Side-chain swaps in a minibinder for Migration and invasion enhancer 1

A lysine sat in the middle of the binding site on Migration and invasion enhancer 1 from Nematocera, offering a charged amino group between a cysteine-bearing loop and a patch of nonpolar side chains. An 86-residue helical minibinder was modelled against this surface. All structures and effects on binding described here were computed by a predictive model, and none was measured.

Target sequence: MSQREELNQKPHVDIEYCNVCNSKPQCLELAGLIREQIPEAEVVCRTGRRGSFEVQINDTLVHSKLSSLAFPRYEEVVQNVRNARDGLPVNKVTEQPITDCVVQ

Starting binder sequence: NNQNLEKLSQRERKRQLQMKASILHSQIFFYEDNGLHQYIPDTRRLHGEIMRAMAGKVSAAQLRRFKKMAERLQQRRLRVMALLNQ

The two are predicted to dock like this:
């Protein structure tokens, strides 16, 4: 009946990506990081719109490559998934820097 | 930083280039959708160069050059977006 009866919730993460842009590796990388740190999370990588890399956590859009033209900072996505698990608010994620693909 | 790029494995170099190629492809879609076709040829050219380079061994020098070129095109795209919003 109510998800509010549990403090720890099972986050649902939907990642829409662009197949023709070859963005599946980014989706698998991000999904792997999420599953490693939040094993109870359900993570789905699905193909979608051209140019997309759209991250939703429990139906809240936290990142849009269609709007930003950049990939998200993965650790901020993971923190938002952790927040969702813990019943805390999720927030928009900042973009990865253009000049550096190295994590942090 | 030359030191960090020299240490990267072939897999990591190609992973970084593949990410840049994906972003460039998305820029082409942005320009197509906004009727800004004058920006597509050089964006498509860089995308093609990166894809061809990934078919072989990628040197640290190539990686550095492609990252710099991709950054320049992304900065242009940001300026174009700012102008569209005026």
């Amino acid at each position: 009946m109510s998800q509010r009866e549990e403090l720890n919730q099972k986050p649902h993460v939907d990642i829409e990506y662009c197949n023709v842009c070859n963005s599946k590796p980014q989706c698998l990388e991000l999904a792997g990081l999420i599953r490693e740190q939040i094993p109870e999370a359900e993570v789905v990588c699905r193909t979608g719109r051209r140019g997309s890399f759209e991250v939703q956590i429990n139906d809240t859009l936290v990142h849009s490559k269609l709007s930003s033209l950049a990939f998200p900072r993965y650790e901020e996505v993971v923190q938002n998934v952790r927040n969702a698990r813990d019943g805390l608010p999720v927030n928009k994620v900042t973009e990865q820097p253009i000049t550096d693909c190295v994590v942090q | 930083n030359n030191q960090n790029l020299e240490k990267l494995s072939q897999r990591e170099r190609k992973r970084q280039l593949q990410m840049k190629a994906s972003i460039l492809h998305s820029q082409i879609f942005f320009y197509e959708d906004n009727g800004l076709h004058q920006y597509i040829p050089d964006t498509r050219r860089l995308h093609g160069e990166i894809m061809r380079a990934m078919a072989g061994k990628v040197s640290a020098a190539q990686l550095r050059r492609f990252k710099k070129m991709a950054e320049r095109l992304q900065q242009r795209r940001l300026r174009v977006m700012a102008l569209l919003n005026q």

That lysine, target Lys65, formed a hydrogen bond with Ser26 in helix 2 of the binder. Helix 2 spanned the site from target Glu29 to Arg50, while binder helix 4 lay against target Leu69 and Ile98. Each round applied its swaps to the current lead, the best design up to that point.

Round 1 made the swap Q27M in helix 2, and the modelled interface improved. Binder Gln27 had no steady partner, whereas methionine grazed target Leu69 and Ile98. Nearby, binder Ser22 gained hydrogen bonds to target Lys65, and binder Ser26 bonded to the backbone of target Gly51. A nonpolar side chain probably suited this patch and helped the helix settle. The swap was kept.

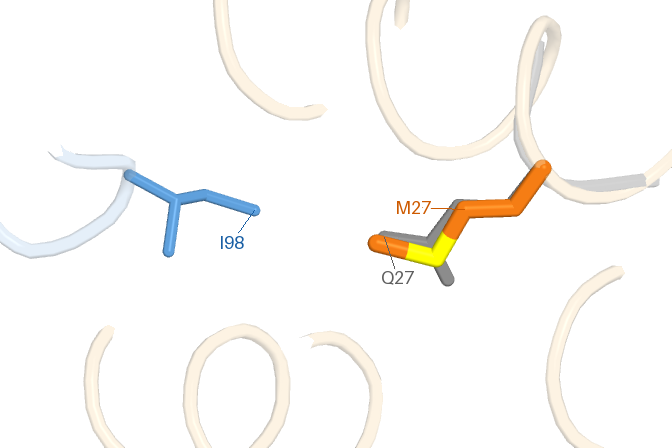
Q27M beside target Ile98, with the old side chain in gray, the new one in orange and the target in blue. Here and below, any dashes link polar atoms that lie close in one sampled model; the text follows the consensus of the predictions, so the two can differ.

Round 2 tried Q18R+F29V, both in helix 2, and predicted affinity was far lower. Binder Gln18 had bonded to the backbone of target Asn22, and binder Phe29 had rested against target Cys21, Arg50 and Gly51. The variant could not be placed with confidence, so its contacts were uncertain. Losing the aromatic ring or the amide could each have mattered, and the pair was dropped.

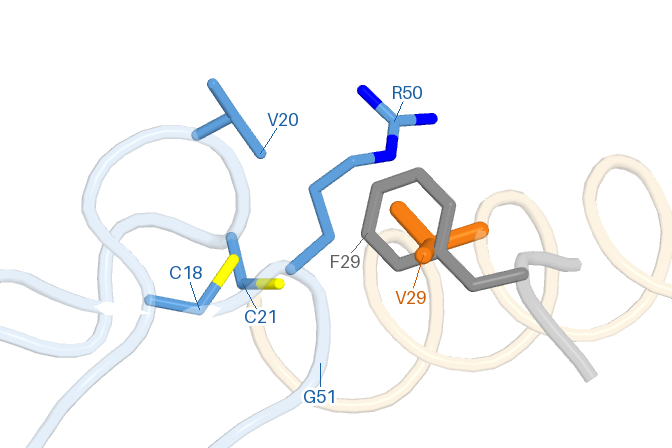
F29V with target Cys18, Val20, Cys21, Arg50 and Gly51.

With K20V in round 3, the binder was more likely to bind, by the model. Lys20 in binder helix 2 had bonded to the backbone of target Ile98, which valine only brushed. Binder Met27, however, now packed against target Leu69. Closer nonpolar packing may have outweighed the lost bond from a flexible lysine. The current lead became Q27M+K20V.

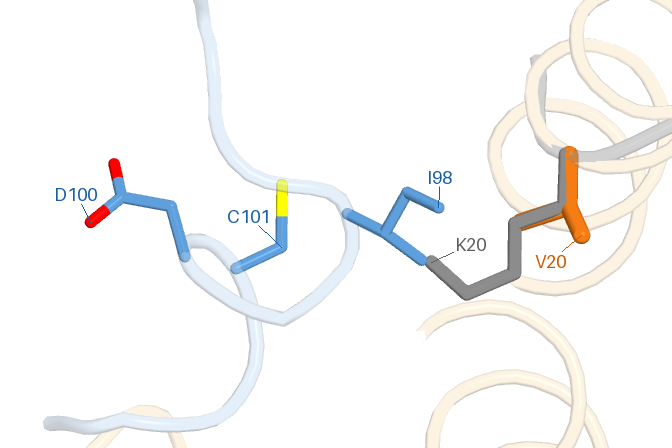
K20V near target Ile98, Asp100 and Cys101.

Round 4 introduced S26D in helix 2, and the modelled interface deteriorated sharply. Serine had bonded to target Lys65 and the Gly51 backbone while touching Leu69. Aspartate formed a salt bridge with the same lysine, but the binder shifted, and its Gln18 lost hydrogen bonds to the backbones of target Cys21 and Asn22. A carboxylate is larger than a hydroxyl and costlier to strip of water, which may explain why pairing the charges did not pay. Serine stayed.

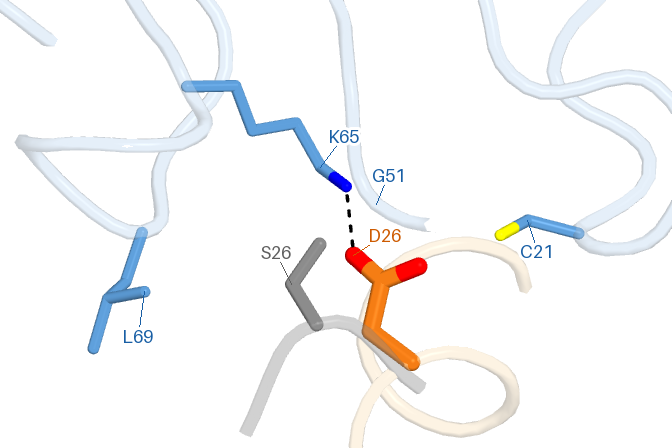
S26D among target Cys21, Gly51, Lys65 and Leu69.

The helix 2 pair R15N+M19L, in round 5, gave lower predicted affinity. Binder Arg15 had formed a salt bridge with target Glu29, and the shorter, neutral asparagine found no lasting partner. Binder Met19 had lain against target Gln26 and Phe71; leucine kept Phe71 but traded Gln26 for Cys101. This round could not divide the loss between the swaps, and neither was kept.

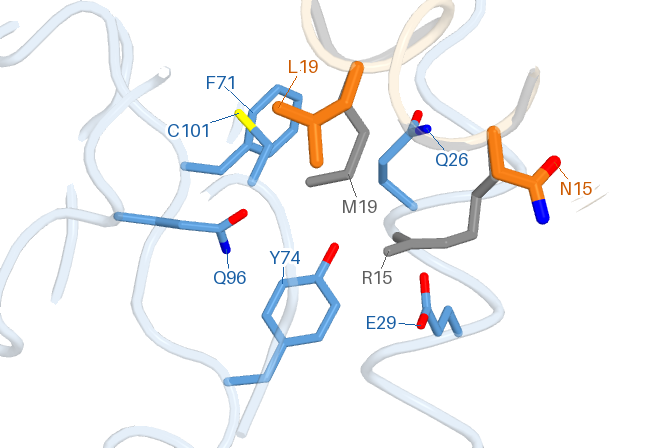
R15N+M19L with target Gln26, Glu29, Phe71 and Cys101.

In round 6, L5E in helix 1 left predicted affinity about the same. Leucine had touched target Val102, while glutamate made no steady contact, and binder Gln16 gained a hydrogen bond to the backbone of target Cys101. The leucine contact with the target's tail seemed either minor or easily replaced. The current lead stood.

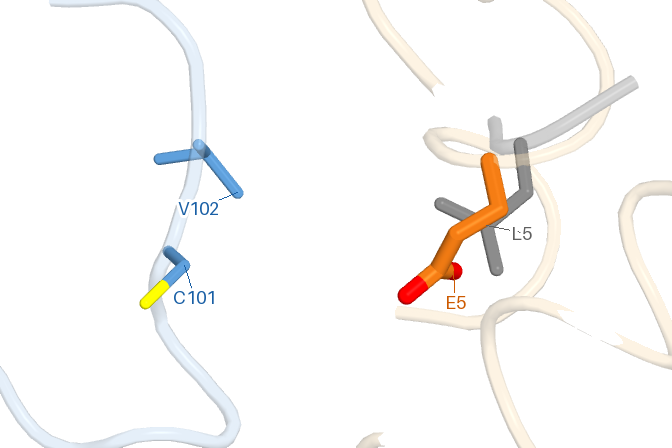
L5E beside target Cys101 and Val102.

Round 7 tested M19Y in helix 2, which made the design much less likely to bind, by the model. Tyrosine retained methionine's contacts with target Gln26 and Phe71 and also reached Cys101 and Val103, but binder Gln18 lost its bond to the backbone of target Cys21. The contacts alone did not explain so large a loss. Possibly a rigid ring with a polar tip fitted poorly where methionine could bend. Methionine was retained.

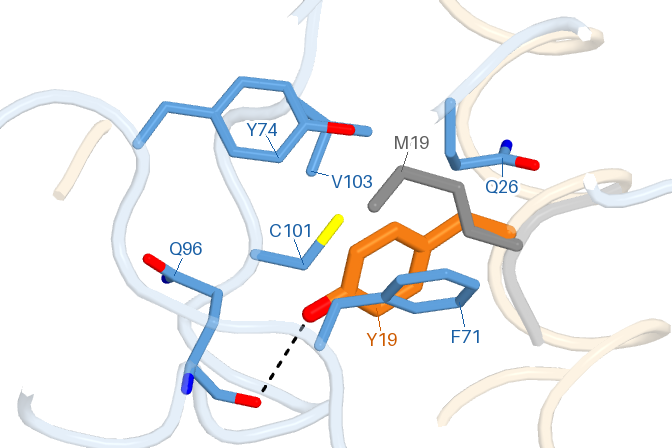
M19Y with target Gln26, Phe71, Cys101 and Val103.

After Q74R in helix 4, the swap of round 8, predicted affinity was higher. Glutamine had bonded to the backbone of target Leu69 and leaned on Ile98. Arginine preserved both interactions, packed against target Leu69, bonded to the Ser68 backbone and formed a salt bridge with Glu95. Its long stem and charged tip apparently suited a place where nonpolar side chains adjoined backbone oxygens and an acid. Q74R joined the current lead.

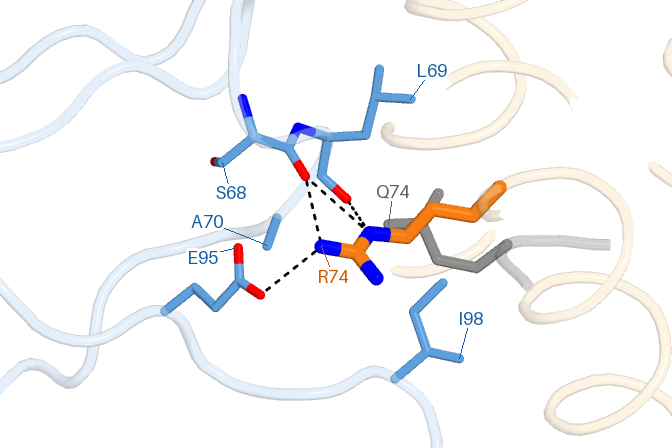
Q74R with target Ser68, Leu69, Glu95 and Ile98.

Round 9 brought K68R, also in helix 4, and the modelled interface was essentially unchanged. Neither lysine nor arginine held a steady contact with the target, so exchanging one positive side chain for another presumably had little to act on. The swap was not carried forward.

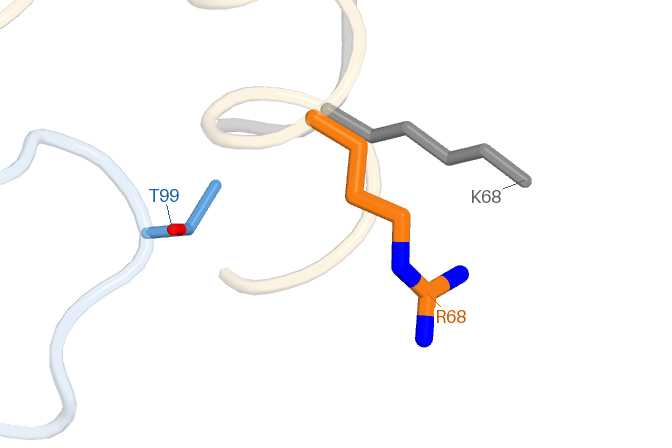
K68R shown with target Thr99.

Round 10 combined A70R+R74L in helix 4, and the modelled interface deteriorated greatly. Binder Ala70 had lightly touched target Ile98, while arginine there found no partner. Leucine at binder position 74 still met target Leu69 but gave up the backbone hydrogen bonds, the Glu95 salt bridge and the Ile98 contact. Binder Ile23 and Lys67 also lost hold of target Ile98. Removing binder Arg74 was a plausible cause, though added bulk at position 70 could have contributed. Both swaps were discarded.

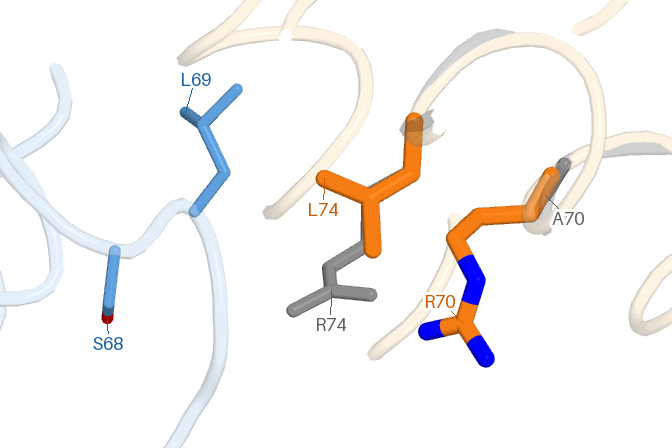
A70R+R74L near target Ser68 and Leu69, with the old binder laid onto the new pose.

S22Q in round 11 left the binder less likely to bind, by the model. Ser22 in binder helix 2 had bonded to target Ser23 and Lys65. Glutamine kept the bond to target Ser23 and added others to Gln26 and the Asn22 backbone, but its side chain no longer bonded to Lys65. Meanwhile binder Gln18 lost its bonds to target Cys21, Asn22 and Gln26. The longer side chain appeared to gain partners at its neighbour's expense, and serine remained.

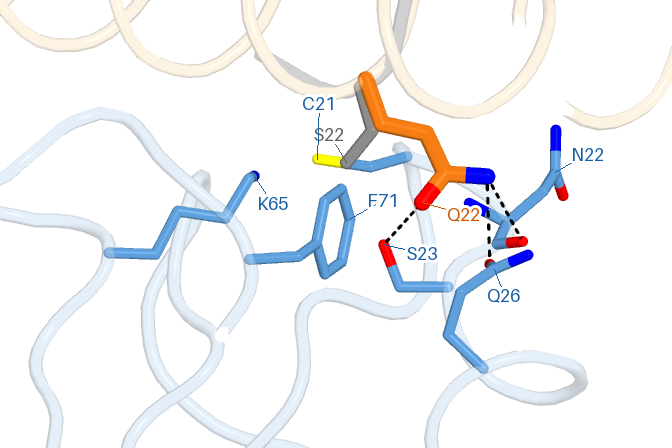
S22Q among target Cys21, Asn22, Ser23, Gln26, Lys65 and Phe71.

Round 12 made the single swap F29S in helix 2, and predicted affinity was much lower. The phenyl ring had covered target Val20, Cys21, Arg50 and Gly51, whereas serine reached only Arg50, with which it formed a hydrogen bond. That bond evidently could not replace broad nonpolar contact. The result suggested that losing the ring had also hurt in round 2, although it did not clear Q18R. Phenylalanine stayed.

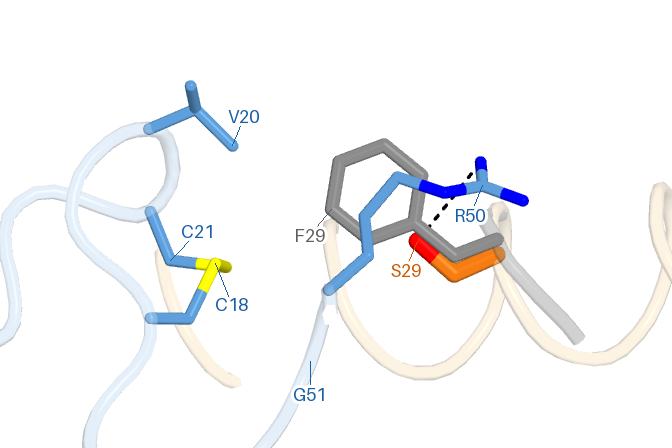
F29S with target Cys18, Val20, Cys21, Arg50 and Gly51.

With D33N in round 13, the design was about as likely to bind as before, by the model. Asp33 in binder helix 2 had formed a salt bridge with target Arg50, which asparagine merely skimmed. Binder Glu71 gained contacts with target Pro97 and Ile98. Either these compensated or the bridge was worth little, as is common for charge pairs near water. The swap was set aside.

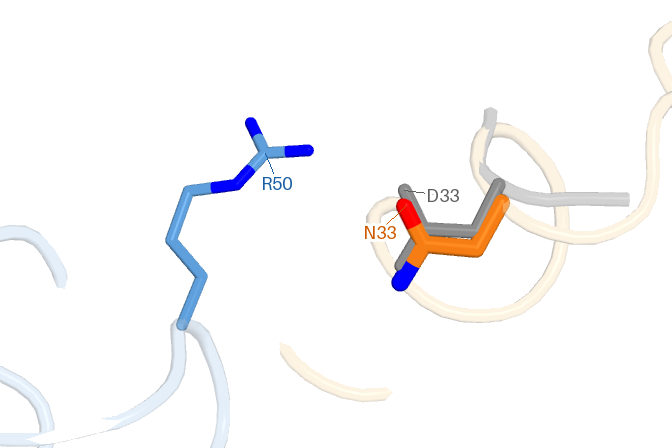
D33N beside target Arg50.

Round 14 tried R15H in helix 2, and predicted affinity held roughly level. The salt bridge to target Glu29 gave way to faint histidine contacts with target Gln26 and Glu29. The bridge therefore looked dispensable, which cast suspicion on M19L in round 5, although asparagine and histidine need not behave alike. The current lead kept its arginine.

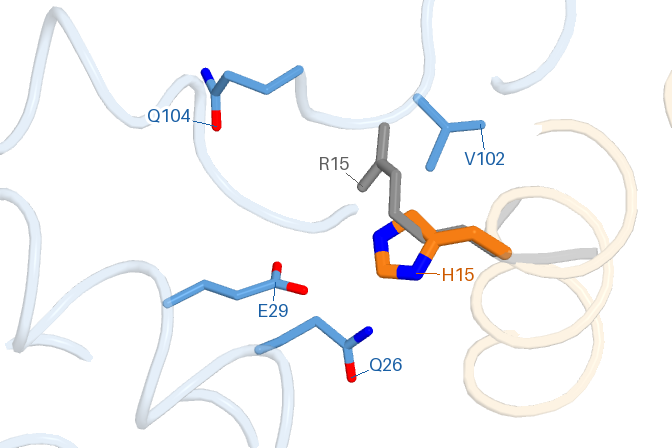
R15H with target Gln26, Glu29, Val102 and Gln104.

The helix 4 swap K67Y, in round 15, made little difference to the quality of the modelled interface. Lysine had lain against target Ile98 and bonded to the Asp100 backbone; tyrosine rested on target Ile98 and Thr99. Among other adjustments, binder Arg74 lost its bridge to target Glu95, while binder Glu71 gained contacts with target Pro97 and Ile98. The changes seemed to balance, hinting that the arginine's value went beyond its salt bridge. Lysine was retained.

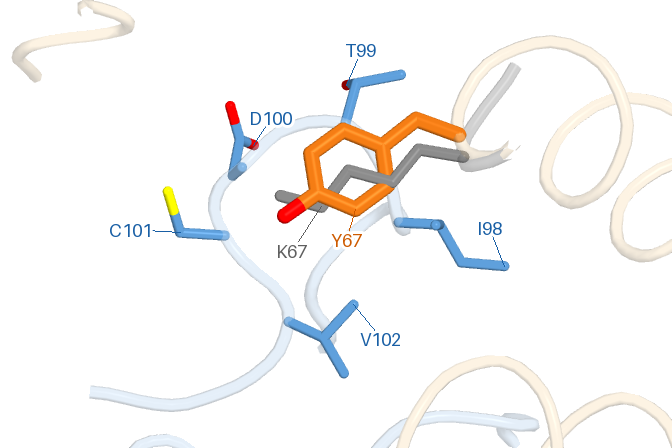
K67Y along target Ile98, Thr99, Asp100, Cys101 and Val102.

In round 16, N2Q in helix 1 scarcely moved predicted affinity. Asparagine had touched target Cys101, and glutamine had no consistent partner. As in round 6, a contact between the binder's first helix and the target's tail appeared expendable. The current lead was unchanged.

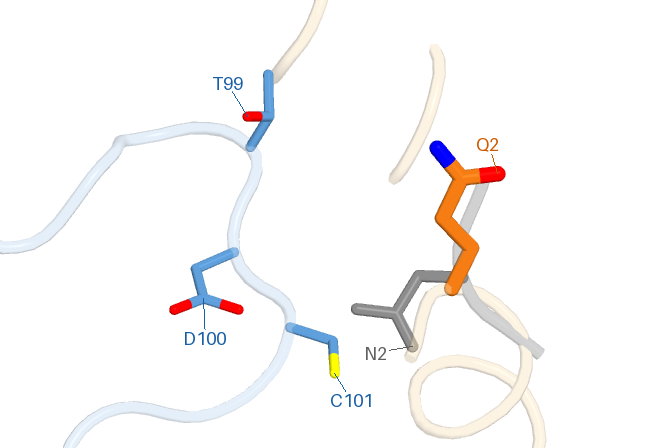
N2Q near target Thr99, Asp100 and Cys101.

Round 17 paired H25M+R77A, in helices 2 and 4, and the modelled interface improved. Binder His25 had contacted target Val20 and Cys21, while methionine met only Cys21. Binder Arg77 had bonded to the backbone of target Leu66 and pressed against Leu69, which alanine hardly reached. Elsewhere, binder Leu78 gained contact with target Ser68 and binder Met81 with target Leu69, while binder Ile23 traded target Leu69 for Ala70. Alanine may have let helix 4 settle closer, or methionine may have suited the cysteine better; neither swap was tested alone. Both were kept.

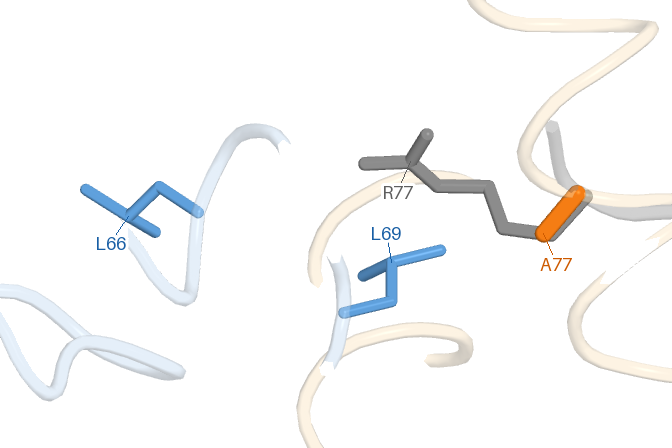
R77A beside target Leu66 and Leu69.

The best design overall carried K20V+H25M+Q27M+Q74R+R77A, and its predicted affinity was far higher than that of the start, with a confidently modelled interface.

Final binder sequence: NNQNLEKLSQRERKRQLQMVASILMSMIFFYEDNGLHQYIPDTRRLHGEIMRAMAGKVSAAQLRRFKKMAERLRQRALRVMALLNQ

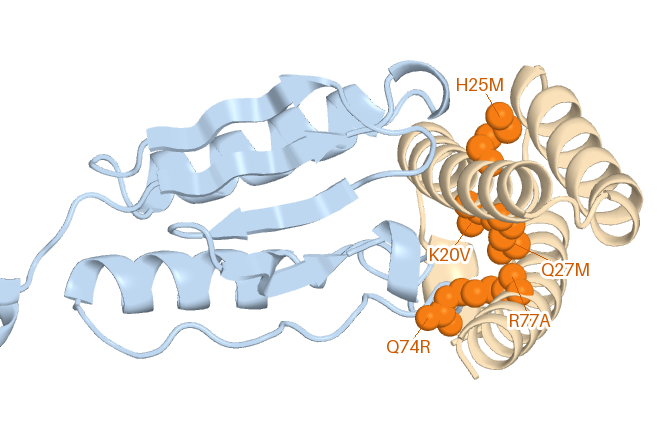
The whole final complex, with the target in pale blue, the binder in pale orange and the side chains that differ from the start as orange spheres.

The predictions favored a binder whose helix 2 presented small hydroxyl side chains, Ser22 and Ser26, to target Lys65, with nonpolar residues on either side. These included a flexible Met19 against target Gln26 and Phe71, an aromatic Phe29 over target Val20, Cys21 and Arg50, and Met27 against target Leu69. Valine was preferred to lysine at binder position 20. On helix 4, the predictions favored a long, positive Arg74 that bonded to the backbone of target Ser68 and Leu69. Binder Met25 and Ala77 were supported only as a pair.

By the model, the changes to avoid in the binder were an acid at position 26, a longer amide at 22, a tyrosine ring at 19, a small residue at 29, and the pairs Q18R+F29V, R15N+M19L and A70R+R74L. Binder positions 2, 5, 67 and 68 tolerated the swaps tried, and the salt bridge at either 15 or 33 could be lost at little predicted cost. Side chains that fitted the middle of the site without disturbing their neighbours counted for more in the predictions than charge pairs at its edges.